Client: The site on the bleomycin resistance protein from Nostoc sp. mixes greasy side chains with lysines, arginines and acids, many of them on loops. How can a nanobody cover the nonpolar patches while accommodating those charges?

The target sequence is: MWLTKVDHIQLTYPVEVEEKIVEFYTKILLLPEIEKPLSLKANRGKWYALDNMQLHISREQVKRISSKQHVCFVVTNLDQFKEYLLAYQIEIVPDKQPLKGCERFYIFDPAGNRLEIAKFTEV

The starting nanobody is: EVQLVESGGGLVQPGGSLTLSCAASGFYFLAFSMAWYRQAPGKKRELVAYIDLMDDTEYMKSVKGRFTISRDNAKNSVYLQMNSLRAEDTAVYYCAAREAYGGREYWGQGTLVTVSS

The two are predicted to dock like this:
Amino acid sequence: MWLTKVDHIQLTYPVEVEEKIVEFYTKILLLPEIEKPLSLKANRGKWYALDNMQLHISREQVKRISSKQHVCFVVTNLDQFKEYLLAYQIEIVPDKQPLKGCERFYIFDPAGNRLEIAKFTEV
Amino acid sequence: EVQLVESGGGLVQPGGSLTLSCAASGFYFLAFSMAWYRQAPGKKRELVAYIDLMDDTEYMKSVKGRFTISRDNAKNSVYLQMNSLRAEDTAVYYCAAREAYGGREYWGQGTLVTVSS
């Protein structure tokens, strides 16, 4: 097998939302920050630890369009996490395409990146 | 300065069609859900159509199948295509934006639609 794991995922954001997106991943999602390599510190953004992989957010000032691209985060307690997000006035988009063994909903980070929030069960 | 500017309102006969436009500026458009509301004289303002960041749409029952909301992120614009217009569709139509993160809302000034013979 050639591919073994996902090492990291990178999301981007425009400068207009930098403070909000850093707050979102650092203080609302409570991801532990990790230090960027010295050669990349001028690029702005943050790196985070997430289980056995990393999540990177990076500044990118380009014309953005809506996309079906998204990250799926798995949570241990979907209902508690939904209530937590609602307390921060984050809009919850319900799942319109149910799958067996998957409970999920969608949110957007401050840059408009689509995030799937899911809990999987054995079927 | 945040602006939502509606246009395209006017007088139209029953059964006719009209396209409303809303041009947005002064905020990060891609992080907002967009909606059209309407208010007839002496009535409460009501949600007509809604389009979220996933391009999923919702409509009030009386307009479903006749009205279509769409957005053009390249032009920072949202549209309402109104077909098979009826007298009860007469109202001031408002463009609205709601931030998906934090719940901030912006409103336009409205554009009048009159459906009359």

Consultant: All the structures and outcomes here are computed, not measured, so real binding may differ. Numbering runs sequentially along each chain, without an antibody scheme. At the start, the binder's CDR1 lies against target Pro14, Val17 and Arg64, CDR2 covers target Phe108, and CDR3 reaches target Lys20 and Phe24. Each design is built on and compared with the best so far, the template.

Client: Would S33G, E58P and Y101R together be considered an affinity-maturing change?

Consultant: No, they are predicted to erode affinity. In the template, Ser33 hydrogen-bonds to target Glu91, Glu58 pairs with target Lys96, and Tyr101 nestles against target Phe24, Ile28, Ile90 and Pro110. This design has no reliable pose, so its contacts are unknown. Arginine may suit that greasy patch poorly, but any of the substitutions could be responsible.

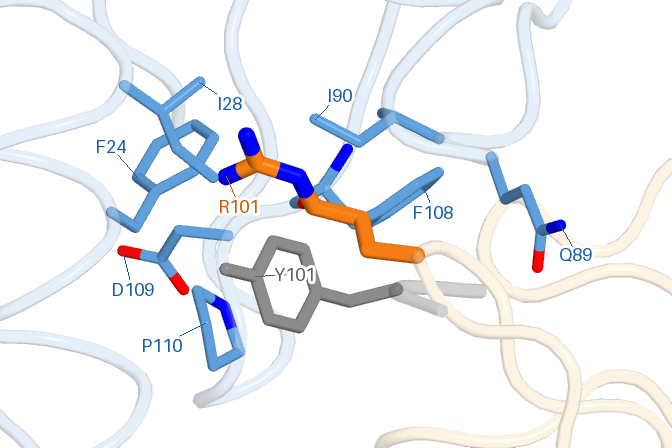
Y101R overlaid on the template's pose near target Phe24, Ile90 and Pro110, with the old side chain gray, the new one orange and target residues blue. Each close-up shows one of several predicted models, with close polar atoms joined by dashes; the text follows the consensus of the predictions, so the two can differ.

Client: Verdict on Y28W?

Consultant: Beneficial, by prediction, and it becomes the template. Tyr28 in CDR1 rests against target Pro14, Val17, Arg64 and Ala111. Tryptophan keeps those neighbours and the hydrogen bond to the Ala111 backbone, while giving up one to Arg64. Its broader ring probably covers this largely nonpolar patch well enough to repay that loss.

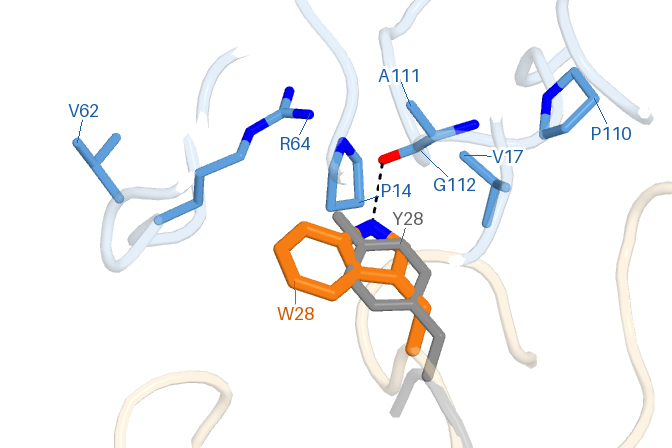
Y28W beside target Pro14, Val17, Arg64 and Ala111.

Client: Is W28F with L53I likely to make the binder stickier?

Consultant: No, it is predicted to be far less sticky, and it cannot be placed with confidence. Phenylalanine lacks the ring NH that lets Trp28 bond to the backbone of target Ala111. In CDR2, isoleucine also reshapes the side chain that meets target Phe108, so the blame cannot be divided.

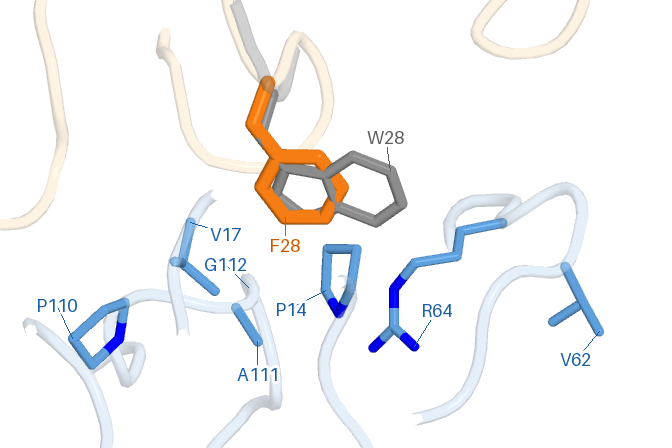
W28F among target Pro14, Val17, Arg64 and Ala111.

Client: Does the L30Y design gain or lose affinity compared with the template?

Consultant: It is expected to lose affinity. Leu30 in CDR1 leans on target Arg64. Tyrosine can in principle lie against an arginine too, but no dependable pose emerges in this background, and the contacts do not explain the loss.

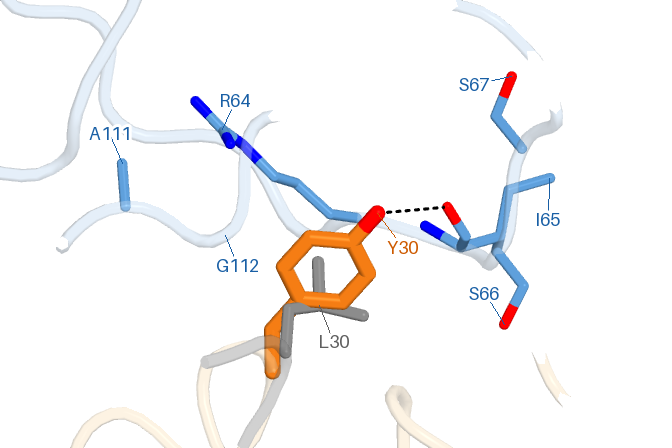
L30Y near target Arg64, Ile65 and Gly112.

Client: Would E99K with Y101F mature affinity?

Consultant: No, predicted affinity erodes sharply, and the pose is unresolved. Glu99 in CDR3 forms a salt bridge with target Lys20, so a lysine there would presumably turn attraction into repulsion. Y101F also removes the hydroxyl that can bond to target Glu23, and both may matter.

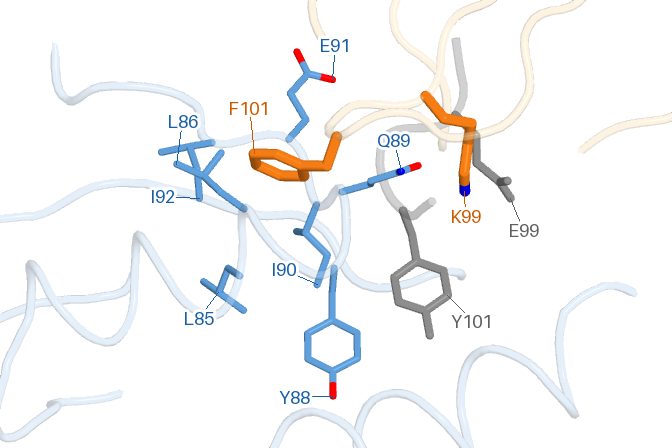
Y101F and E99K overlaid on the template's pose, with target Tyr88, Gln89, Ile90 and Glu91.

Client: Verdict on L30V with L53P?

Consultant: Detrimental in the prediction, with no trustworthy placement. The template's leucines touch target Arg64 and Phe108, respectively. Both replacements have less reach, and proline also restricts the CDR2 backbone, so poorer packing is a plausible cause.

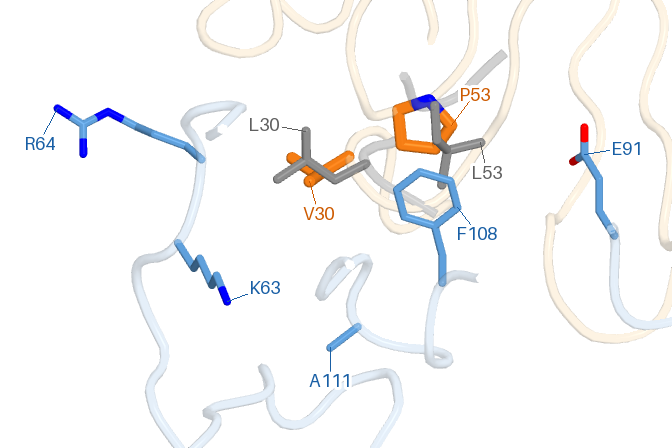
L30V and L53P with target Arg64, Phe108 and Ala111.

Client: Are W28F and M54L likely to make it stickier?

Consultant: No, much less sticky is the expectation, and the new contacts are uncertain. Met54 in CDR2 spreads across target Val93, Tyr106, Phe108 and Arg114, a surface that branched leucine may follow less easily. The smaller ring at binder position 28 is also a suspect, since it recurs in a large loss.

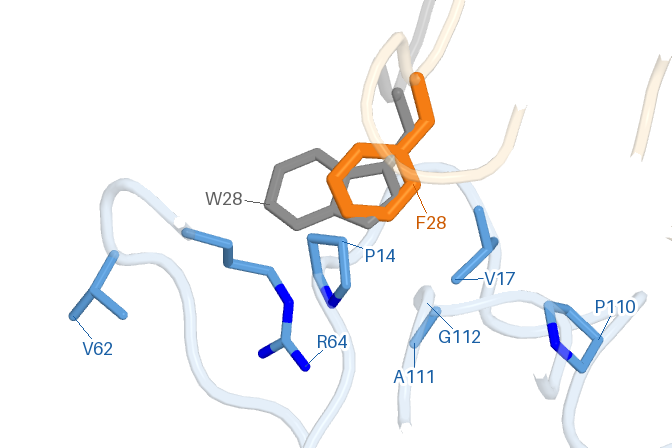
W28F facing target Pro14, Val17 and Ala111.

Client: Does E99D with G103I gain or lose affinity?

Consultant: It loses a great deal of computed affinity and finds no convincing pose. Aspartate keeps the charge of binder Glu99 but may fall short of target Lys20. Gly103, also in CDR3, only grazes target Gln89, and isoleucine there could crowd or stiffen the loop.

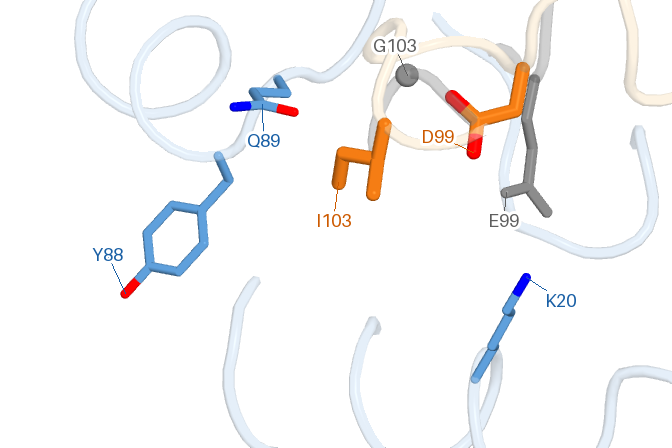
G103I and E99D overlaid on the template's pose near target Lys20, Tyr88 and Gln89.

Client: Would S33R count as affinity-maturing?

Consultant: No, it erodes modelled affinity. Ser33 in CDR1 hydrogen-bonds to target Glu91, and arginine looks like a natural partner for that acid. Yet no reliable complex appears. I infer that arginine is too long for the space, despite its complementary charge.

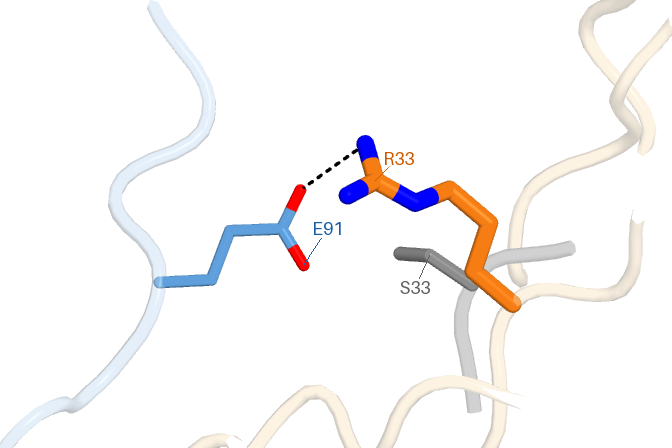
S33R beside target Glu91.

Client: Verdict on G103H?

Consultant: Strongly detrimental, as predicted, with no clear binding geometry. Binder Gly103 has little contact to lose, just a brush with target Gln89. Glycine allows backbone angles that other residues resist, so its value may lie in shaping CDR3.

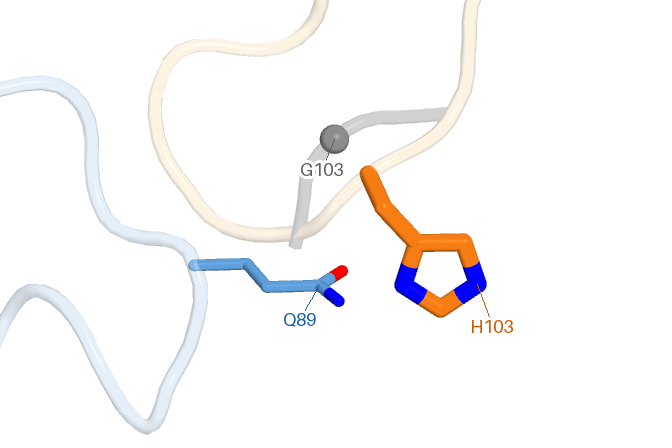
G103H next to target Gln89.

Client: Is G103S likely to make the binder stickier?

Consultant: No, it is expected to be less sticky, though the setback is smaller than with histidine. Even this small side chain near target Gln89 leaves the pose in doubt. That fits a loop that prefers glycine and suffers more as bulk increases.

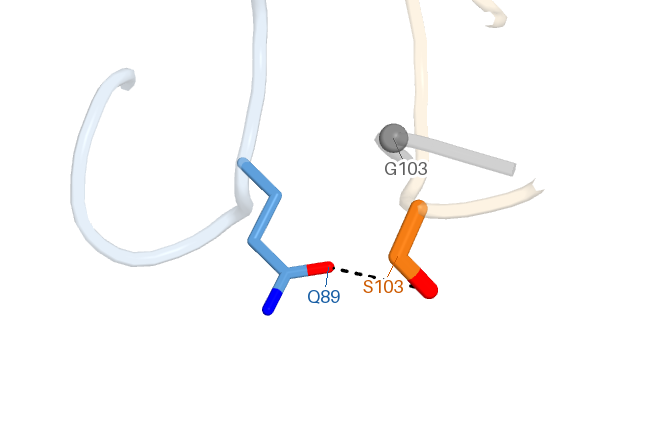
G103S next to target Gln89.

Client: Does the design with W28F, M54L and R104T gain or lose affinity?

Consultant: It loses heavily in the prediction and has no settled pose. Arg104 in CDR3 sits near target Lys20, so threonine should ease repulsion between like charges. Any such relief fails to rescue W28F and M54L, which already fare badly together.

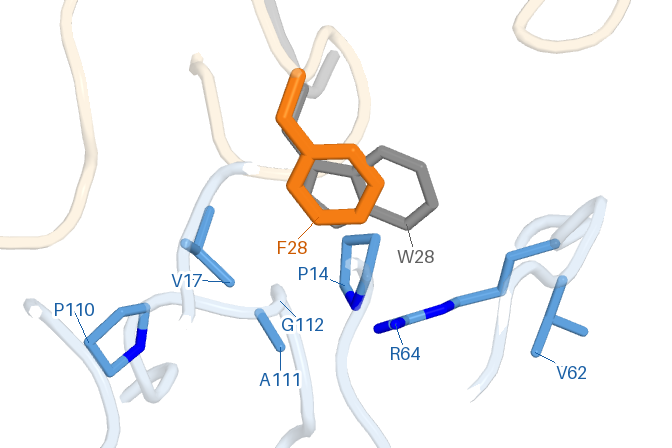
W28F with target Pro14, Val17, Arg64 and Ala111.

Client: Would D56E with E99M be an affinity-maturing change?

Consultant: No, computed affinity erodes steeply, and the new contacts cannot be assigned. D56E lengthens a CDR2 acid that touches target Lys96, while E99M removes the charge that pairs with target Lys20. Losing that salt bridge is a reasonable explanation, though this design does not isolate it.

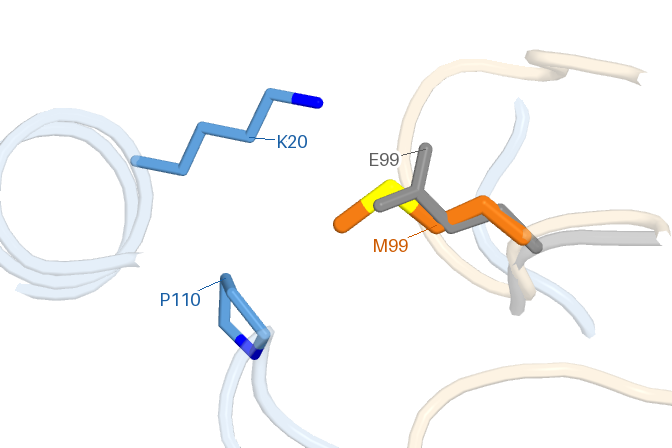
E99M near target Lys20 and Pro110.

Client: Verdict on A31H?

Consultant: Predicted to be very detrimental. Ala31 in CDR1 lightly touches target Pro110 and Gly112. The design yields no credible pose, perhaps because a ring cannot fit where a methyl group already reaches the target loop.

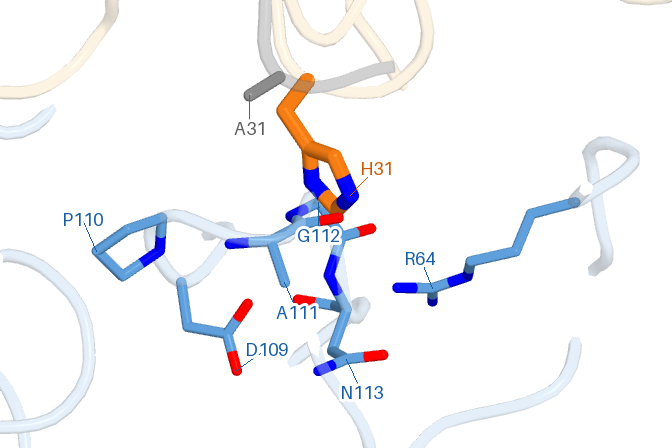
A31H overlaid on the template's pose beside target Pro110, Ala111 and Gly112.

Client: Is D56N with R104T likely to make it stickier?

Consultant: Yes, it is predicted to be stickier, and both substitutions enter the template. Asn56 rests on target Lys96 just as the aspartate does, so that contact apparently needs no charge. Thr104 has no consistent partner, but the positive charge near target Lys20 is gone. Reduced repulsion is a likely reason, although neither substitution is tested alone.

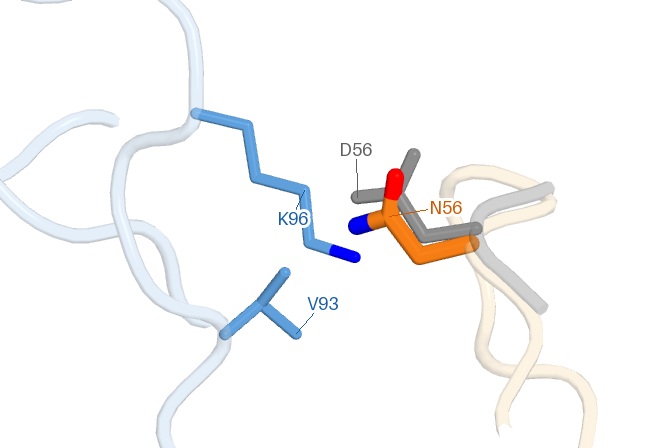
D56N with target Val93 and Lys96.

Client: Does combining L30Y, S33T and M54I gain or lose affinity?

Consultant: It gains a great deal of predicted affinity and becomes the template. Tyr30 keeps target Arg64 and trades Ile65 and Ser66 for Gly112. Thr33 drops the hydrogen bond to target Glu91. Ile54 keeps target Arg114 and reaches Ser67, leaving Val93, Tyr106 and Phe108.

Nearby, binder Leu53 gains a backbone hydrogen bond to target Ser66 and packing against Gly112, and binder Asp55 also bonds to that serine. Binder Tyr50 loses its bond to target Glu91 and binder Asn56 leaves target Lys96, but binder Asp52 no longer sits close to the like charge of target Glu91. The loops seem to reseat together, which may explain why L30Y hurts alone in an earlier template yet belongs to this gain.

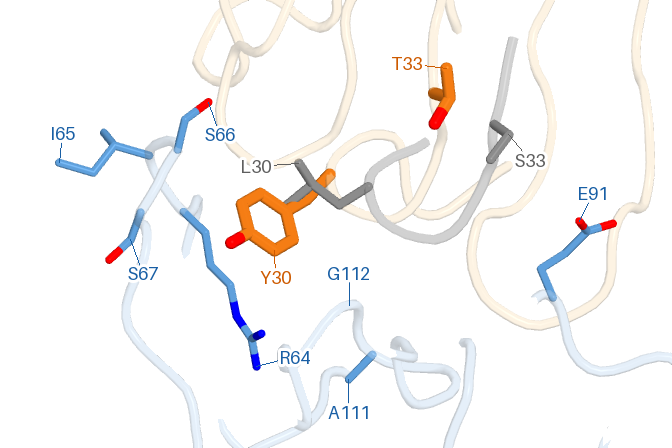
L30Y and S33T with target Arg64, Ser66, Glu91 and Gly112.

Client: Would A31V with D55S mature affinity?

Consultant: No, it is expected to erode affinity severely, with no firm pose. Binder Ala31 skims target Pro110, Ala111 and Gly112, where valine may be too bulky, as histidine seems to be. Shortening Asp55 in CDR2 could also cost its hydrogen bond to target Ser66.

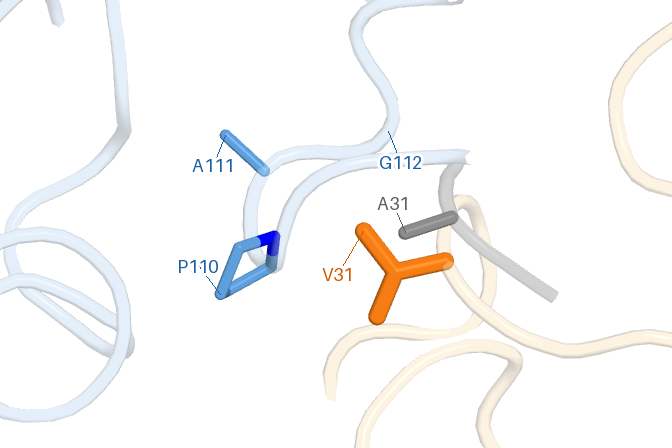
A31V beside target Pro110, Ala111 and Gly112.

Client: Verdict on A100W?

Consultant: Highly detrimental in the prediction. Ala100 in CDR3 sits against target Phe108. Tryptophan keeps that contact, adds target Glu91 and Val93, and makes a backbone-to-backbone hydrogen bond with Glu91. Meanwhile, binder Tyr101 loses its own backbone bond to that glutamate and exchanges target Asp109 for Lys20. Binder Ile54 moves from target Ser67 to Phe108, and binder Tyr30 gains a bond to the backbone of target Ile65. The large ring may displace a better arrangement, though the contacts alone do not explain so large a loss.

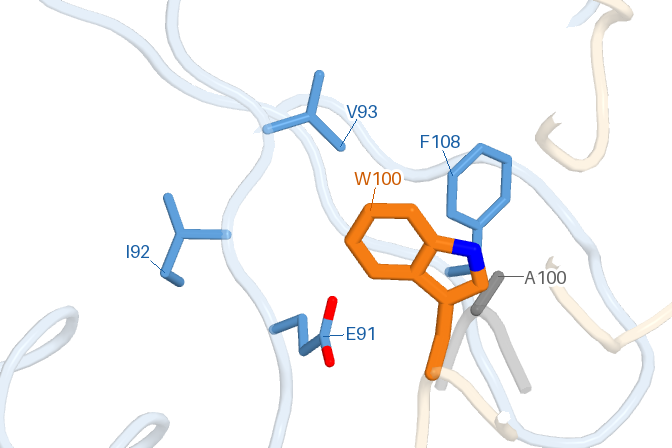
A100W against target Glu91, Val93 and Phe108.

Client: Which design is best overall?

Consultant: The one carrying Y28W, L30Y, S33T, M54I, D56N and R104T. It is predicted to be far better than the start, and its interface is modelled with confidence.

Its sequence is: EVQLVESGGGLVQPGGSLTLSCAASGFWFYAFTMAWYRQAPGKKRELVAYIDLIDNTEYMKSVKGRFTISRDNAKNSVYLQMNSLRAEDTAVYYCAAREAYGGTEYWGQGTLVTVSS

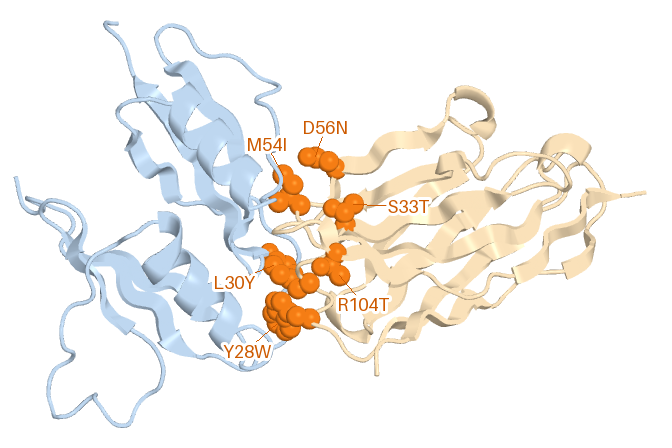
The whole final complex, with the target pale blue, the binder pale orange and side chains that differ from the start as orange spheres.

Client: So what does this target want from a binder?

Consultant: In CDR1, the predictions favor tryptophan at 28, covering target Pro14, Val17 and Arg64 while bonding to the Ala111 backbone. They favor Tyr30, Thr33 and CDR2's Ile54 as a set. Nonpolar Leu53 and small Ala100 on the binder share target Phe108, and aromatic Tyr101 covers target Phe24, Ile90 and Pro110.

Around that packing, binder Glu58, Arg98 and Glu99 form salt bridges with target Lys96, Glu91 and Lys20, respectively. Binder Asp55 hydrogen-bonds to target Ser66, and framework Asn73 and Asn76 bond to the target's Arg64 backbone and Lys63.

The predictions discourage bulk at binder positions 31 and 100, arginine at 33, and replacing Gly103. On evidence from combined substitutions only, they also discourage phenylalanine at 28, replacing Glu99, and positive charge near target Lys20.